# Redesigning a nanobody against N-alpha-acetyltransferase 60

The target is N-alpha-acetyltransferase 60 from Mycenaceae, possibly a single domain of it.

Target sequence: MAEKFALRPMHSHDIPAVLELHAILLPVSYSPSFFLHLLIQPTRICLIAAHEHSNRDSRPVAFISAVVHPEQRIEILTLGVLPTFRQHRLATRLVYAAIDALTGAMPATVDVFAQVSASNVPATSFYKHMGLHPSTVVIRDMFRTLPCGSRDAYIVSGRIQPPDGPDK

Starting nanobody, numbered sequentially along the chain: QVQLQESGGGLVQPGGSLRLSCAASGSTFNFYLMGWYRQDPGKGRELVALINIFGNTLYAGSVKGRFTISRDNAKNTVYLEMSSLKPEDTAVYYCNAGEYDVGGPGKDFWGQGTQVTVSS

All structures and binding effects described here are computed, not measured.

## 1. What do changes in all three binding loops do?

This variant changes leucine 33 to threonine, leucine 58 to phenylalanine and tyrosine 100 to phenylalanine. Both leucines touch target Ile24, while Tyr100 meets target Leu25, Leu26 and Asn120 and hydrogen-bonds to Leu79's backbone.

Result: Predicted affinity is lower. No reliable pose emerges, so no single change can be blamed.

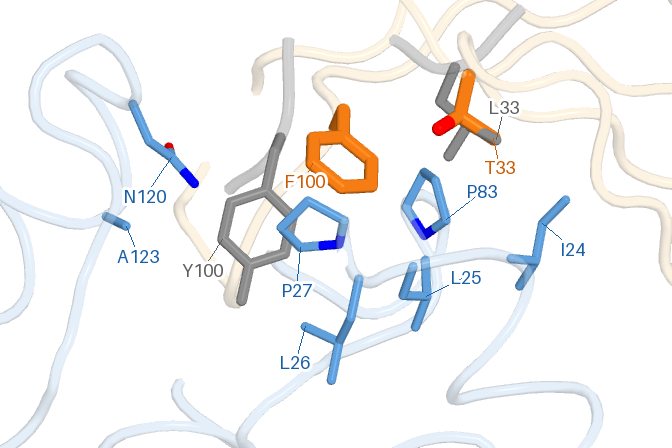
Tyrosine 100 to phenylalanine and leucine 33 to threonine near target Ile24, Leu26 and Asn120, with old side chains gray, new ones orange and target residues blue. Dashes in these pictures mark polar contacts in a single prediction; the text follows the consensus of the predictions, so the two can differ.

## 2. Does branching matter at position 50?

Leucine 50 to isoleucine reshapes a CDR2 side chain resting on target Ile24.

Result: The change is predicted to be deleterious. The binder's placement becomes uncertain; branching nearer the backbone may spoil the fit.

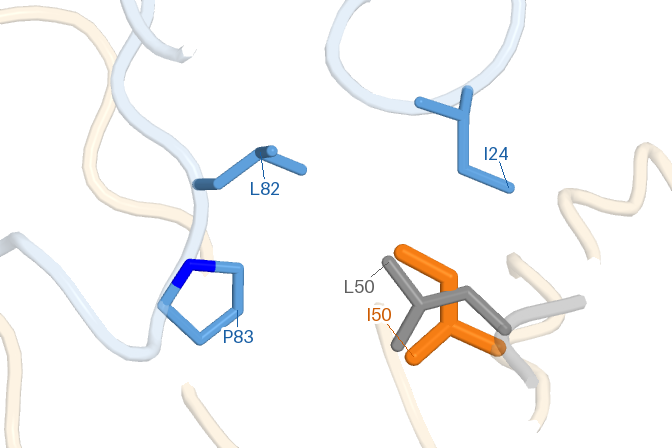
Leucine 50 to isoleucine beside target Ile24 and Pro83.

## 3. What does the hydroxyl at position 32 contribute?

Tyrosine 32 to phenylalanine removes it. This CDR1 tyrosine lies against target Leu25, Leu26, Pro27 and Leu146, hydrogen-bonding to Leu26's backbone.

Result: Predicted affinity is higher, making this the running best. Phe32 keeps those neighbors without the hydrogen bond, so the greasy patch probably suits a plain ring.

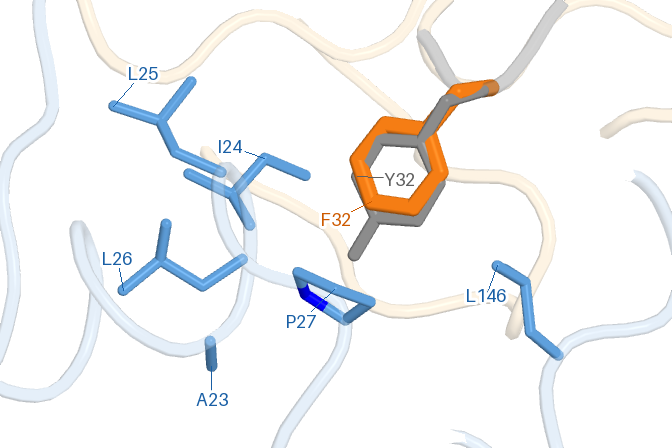
Tyrosine 32 to phenylalanine among target Leu25, Leu26, Pro27 and Leu146.

## 4. How does CDR2 respond to remodeling?

The changes are isoleucine 51 to tyrosine, phenylalanine 54 to serine and leucine 58 to isoleucine. Ile51 grazes target Ile24, Phe54 covers target Pro27 and Thr145 through Pro147, and Leu58 meets target Glu20 and Ile24.

Result: The predicted effect is strongly negative. Without a dependable pose, the cause stays unclear.

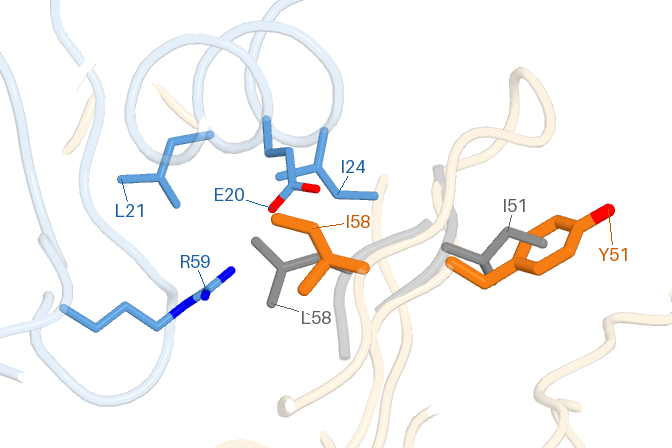
Leucine 58 to isoleucine and isoleucine 51 to tyrosine near target Glu20 and Ile24.

## 5. What about a ring at position 52?

Asparagine 52 to tyrosine replaces a residue that hydrogen-bonds to the backbone of target Ala23 and Ile24.

Result: Predicted affinity is much lower, and the pose is unresolved. A bulky ring probably cannot reproduce the compact amide's bonds to this helix.

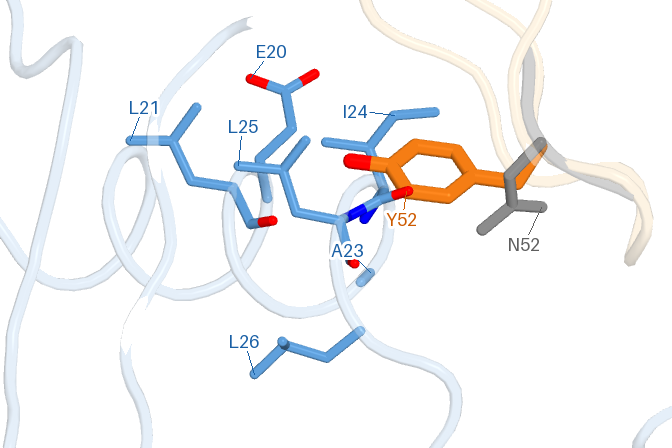
Asparagine 52 to tyrosine, overlaid on the earlier pose beside target Ala23 and Ile24.

## 6. And a ring without the hydroxyl?

Asparagine 52 to phenylalanine puts a nonpolar group at the same contact with target Ala23 and Ile24.

Result: This is predicted to diminish binding sharply, again without a trustworthy pose. Together, the two variants suggest that this site needs a small hydrogen-bonding side chain.

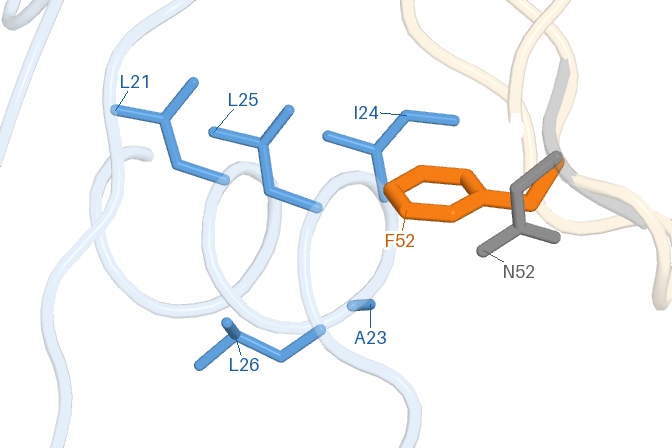
Asparagine 52 to phenylalanine, overlaid on the earlier pose near target Ala23 and Ile24.

## 7. What happens when CDR3 gets more aromatic?

Tyrosine 100 to phenylalanine accompanies glycine 103 to tyrosine. Tyr100 touches target Leu26, Pro27 and Asn120; Gly103 only brushes target Val81 and Ala91.

Result: The pair is predicted to boost binding and joins the running best. Phe100 adds target Ser117 and a hydrogen bond from its backbone to Asn120. Tyr103 nestles among target Leu79, Ala123, Phe126 and Tyr127, plausibly filling a hydrophobic pocket, though neither change is tested alone here.

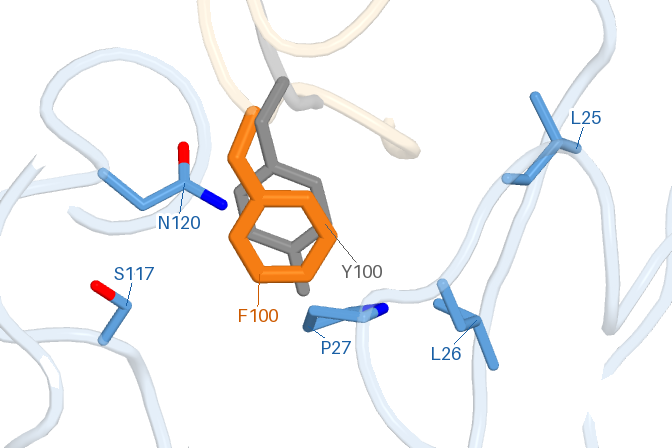
Tyrosine 100 to phenylalanine near target Leu26, Pro27, Ser117 and Asn120.

## 8. How does an acid fare at position 104?

Glycine 104 to glutamate adds charge where the binder barely reaches target Arg86.

Result: The predicted effect is positive, and the change is kept. Glu104 contacts target Arg86, Arg89 and Phe126 and hydrogen-bonds to the backbone from Leu90 to Thr92, plus Thr92's side chain. Backbone amides at the start of a helix likely welcome the negative charge.

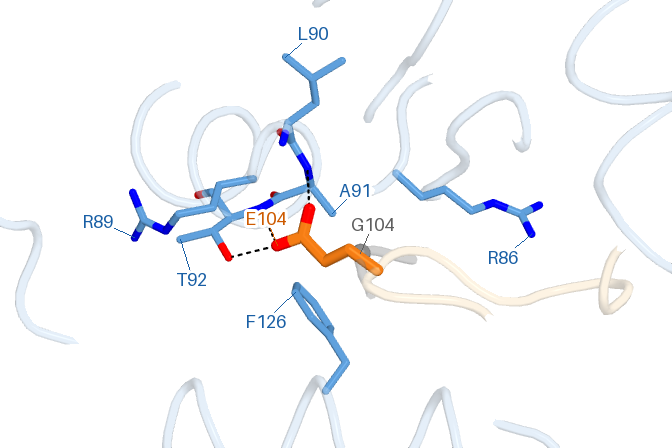
Glycine 104 to glutamate beside target Arg86, Leu90, Ala91 and Thr92.

## 9. Does acid length matter at position 108?

Aspartate 108 to glutamate lengthens a CDR3 residue with no lasting target contact.

Result: Predicted affinity is far lower. Glu108 also stays off the target, so its contacts offer no explanation. Binder Phe100 loses target Leu25, hinting at a shifted loop.

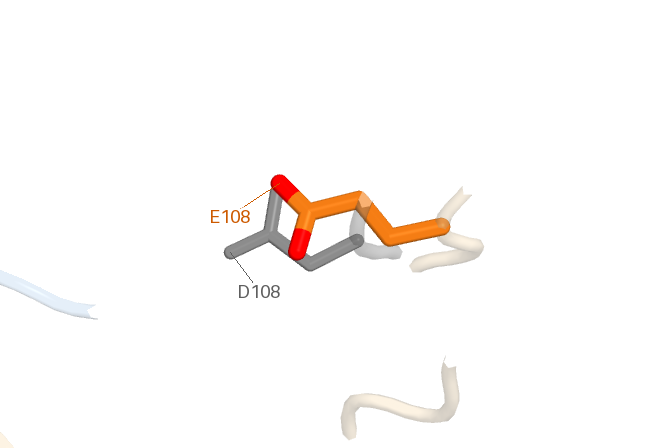
Aspartate 108 to glutamate, with no target residue close enough to draw.

## 10. What does resizing three side chains do?

This variant combines phenylalanine 54 to isoleucine, phenylalanine 100 to tryptophan and glutamate 104 to aspartate. On the target, Phe54 touches Pro27, Thr145 and Pro147, Phe100 covers Leu25 through Pro27, and Glu104 bonds with Leu90 through Thr92.

Result: The combination is predicted to be highly deleterious. Trp100 finds new partners, including target Phe143, but Ile54 retains only Pro27 and Asp104 loses the hydrogen bonds. Shorter reach may contribute.

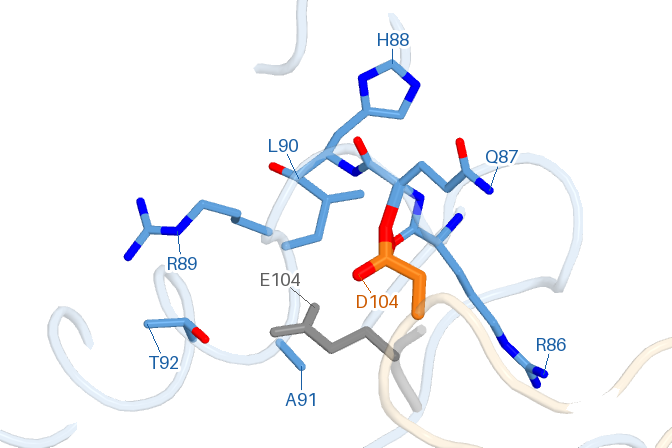
Glutamate 104 to aspartate near target Arg86, Arg89 and Thr92.

## 11. What if three rings are removed?

The changes are phenylalanine 54 to asparagine, phenylalanine 100 to glycine and tyrosine 103 to glycine. The first two rings flank target Pro27; Tyr103 occupies the target's Phe126 pocket.

Result: The variant is predicted to diminish binding. Asn54 and Gly103 hardly reach the target, and Gly100 offers just a backbone hydrogen bond to target Arg86. Lost packing is the likely cost.

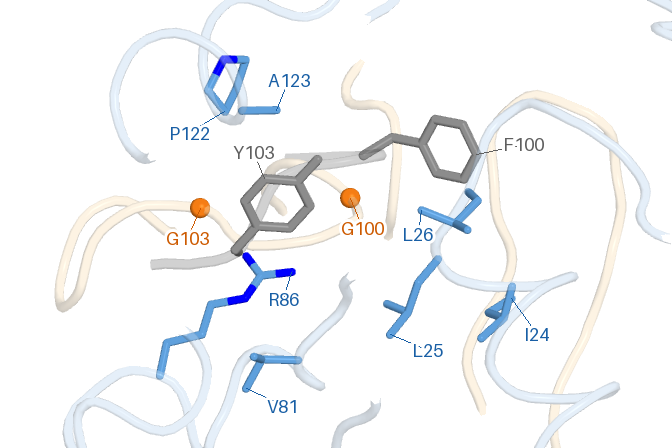
Tyrosine 103 to glycine and phenylalanine 100 to glycine near target Leu26, Arg86 and Ala123.

## 12. How does adding bulk to CDR2 while trimming CDR3 play out?

Isoleucine 51 to phenylalanine comes with valine 102 to alanine and tyrosine 103 to aspartate. Ile51 skims target Ile24, Val102 touches target Arg86 and Pro122, and Tyr103 sits in its pocket.

Result: Predicted affinity is substantially lower, with no settled pose. Losing the pocket ring is one suspect among the three changes.

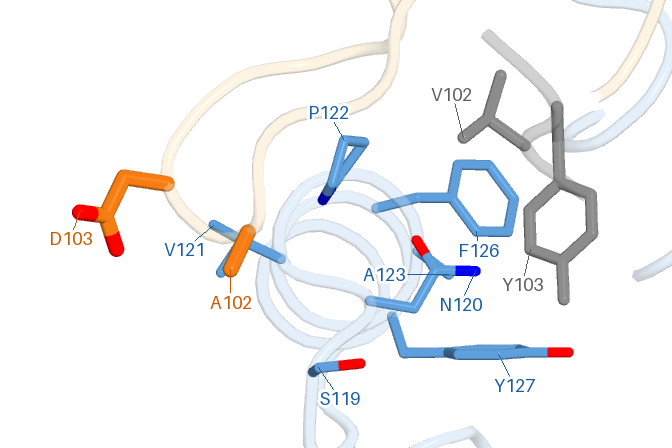
Tyrosine 103 to aspartate and valine 102 to alanine, overlaid on the earlier pose near target Pro122, Phe126 and Tyr127.

## 13. What if polar and aromatic groups are redistributed?

The changes are phenylalanine 54 to glutamine, glycine 98 to glutamate and aspartate 101 to phenylalanine. Phe54 touches target Pro27, Thr145 and Pro147, Gly98 has no steady partner, and Asp101 meets target Pro27 and hydrogen-bonds to Asn120.

Result: The set is predicted to be beneficial and becomes the running best. Gln54 hydrogen-bonds to target Thr145 and Pro27's backbone, and Glu98 forms a salt bridge with target Arg86. Phe101 covers target Leu26 and Pro27 while its backbone still bonds to Asn120. Each looks chemically well matched, but the credit cannot be divided.

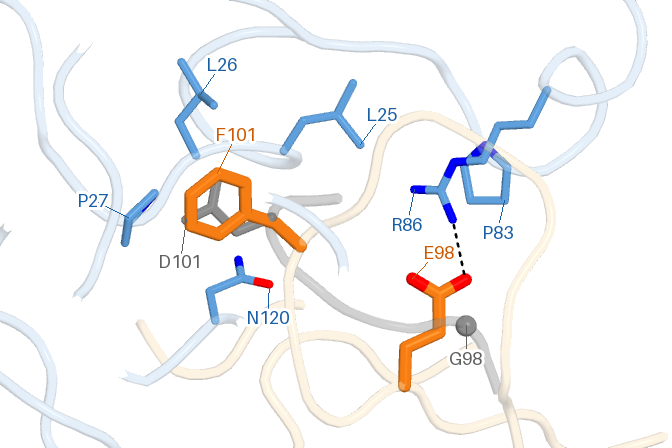
Aspartate 101 to phenylalanine and glycine 98 to glutamate near target Leu26, Pro27, Arg86 and Asn120.

## 14. What about the original ring at 54, plus a proline?

Glutamine 54 to phenylalanine is paired with lysine 107 to proline. Gln54 bonds to target Pro27 and Thr145; Lys107 has no steady contact.

Result: The predicted effect is markedly negative. Phe54 trades hydrogen bonds for packing against target Pro27, Leu146 and Pro147, while Pro107 stays off the target. Either that trade or a stiffer CDR3 could be responsible.

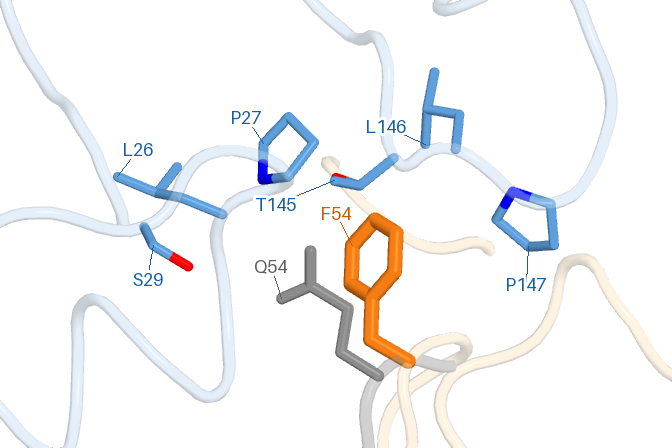
Glutamine 54 to phenylalanine near target Pro27, Thr145 and Pro147.

## 15. How does aspartate alone do at position 103?

Tyrosine 103 to aspartate replaces a ring that touches target Leu79, Ala91, Ala123 and Phe126 and hydrogen-bonds to Tyr127.

Result: Predicted affinity is much lower. Asp103 keeps Ala91 but turns to the backbone of target Gln87 and Leu90. Those hydrogen bonds apparently cannot make up for a vacated hydrophobic pocket.

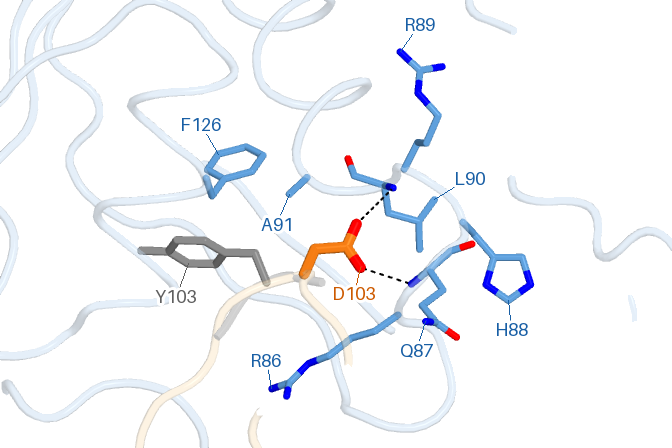
Tyrosine 103 to aspartate near target Gln87, Leu90 and Ala91.

## 16. And an aliphatic side chain there?

Tyrosine 103 to isoleucine offers a smaller nonpolar group to the same target pocket, around Phe126 and Tyr127.

Result: This is predicted to be deleterious, though less so than aspartate. Ile103 keeps most pocket contacts but loses Ala91 and the hydrogen bond to Tyr127. Hydrophobicity seems to supply only part of tyrosine's value.

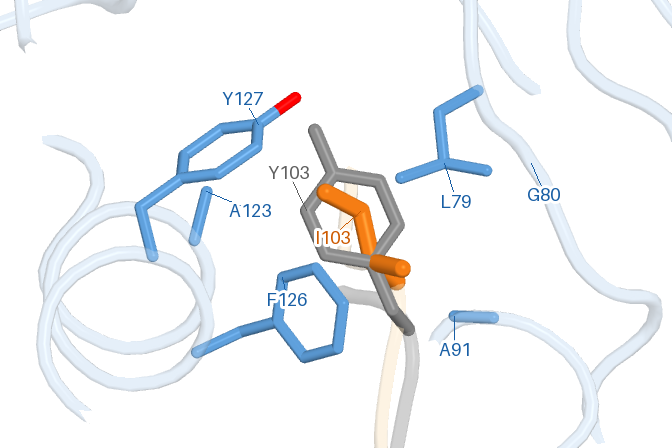
Tyrosine 103 to isoleucine among target Leu79, Ala123, Phe126 and Tyr127.

## 17. How does a larger residue fare at position 50?

Leucine 50 to tyrosine enlarges a side chain lying against target Ile24 and Pro83.

Result: The change is predicted to diminish binding greatly. Tyr50 touches the same residues, so contacts do not explain the loss. Given the isoleucine result, leucine's particular shape may matter.

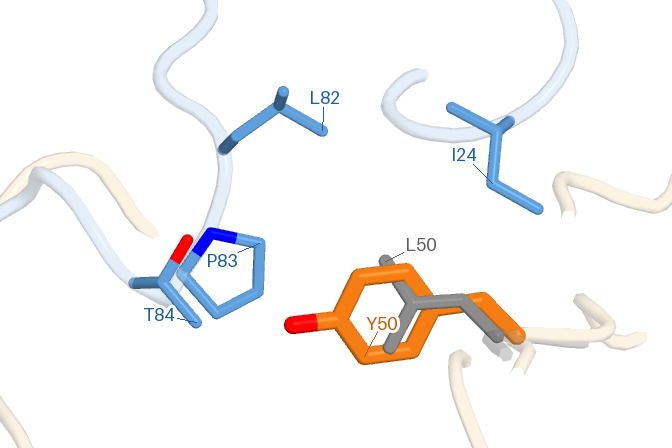
Leucine 50 to tyrosine beside target Ile24 and Pro83.

## The overall best design

Variant 13 is the overall best, with much higher predicted affinity than the start and a confidently modelled interface. It carries Phe32, Gln54, Glu98, Phe100, Phe101, Tyr103 and Glu104.

Final sequence: QVQLQESGGGLVQPGGSLRLSCAASGSTFNFFLMGWYRQDPGKGRELVALINIQGNTLYAGSVKGRFTISRDNAKNTVYLEMSSLKPEDTAVYYCNAEEFFVYEPGKDFWGQGTQVTVSS

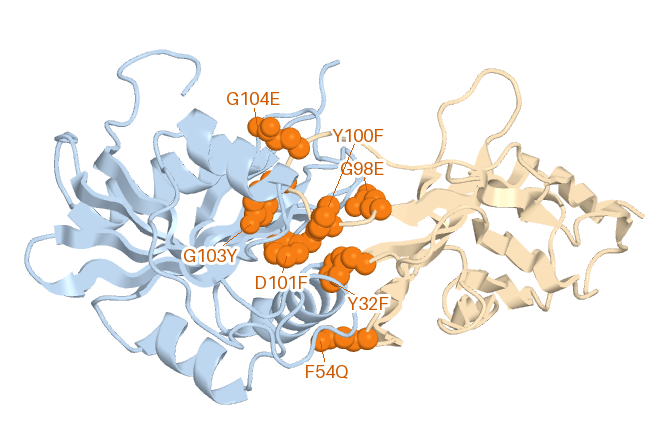
The final complex, with the target pale blue, the binder pale orange and changed side chains as orange spheres.

## What this target wants

The predictions favor nonpolar rings at binder positions 32 and 101 over target Leu26 and Pro27, phenylalanine at 100 near target Pro122, and tyrosine at 103 in the pocket around target Phe126 and Tyr127. Beside target Ile24, they favor Leu50 and the hydrogen-bonding Asn52.

Glutamate is favored at 104, although in the final model it keeps only its contact with target Phe126. Glu98 opposite target Arg86 and Gln54 beside target Thr145 also fit, but are supported only in combination.

The predictions argue against rings at 52, isoleucine or tyrosine at 50, smaller or acidic residues at 103, and lengthening Asp108, even though it makes no steady target contact.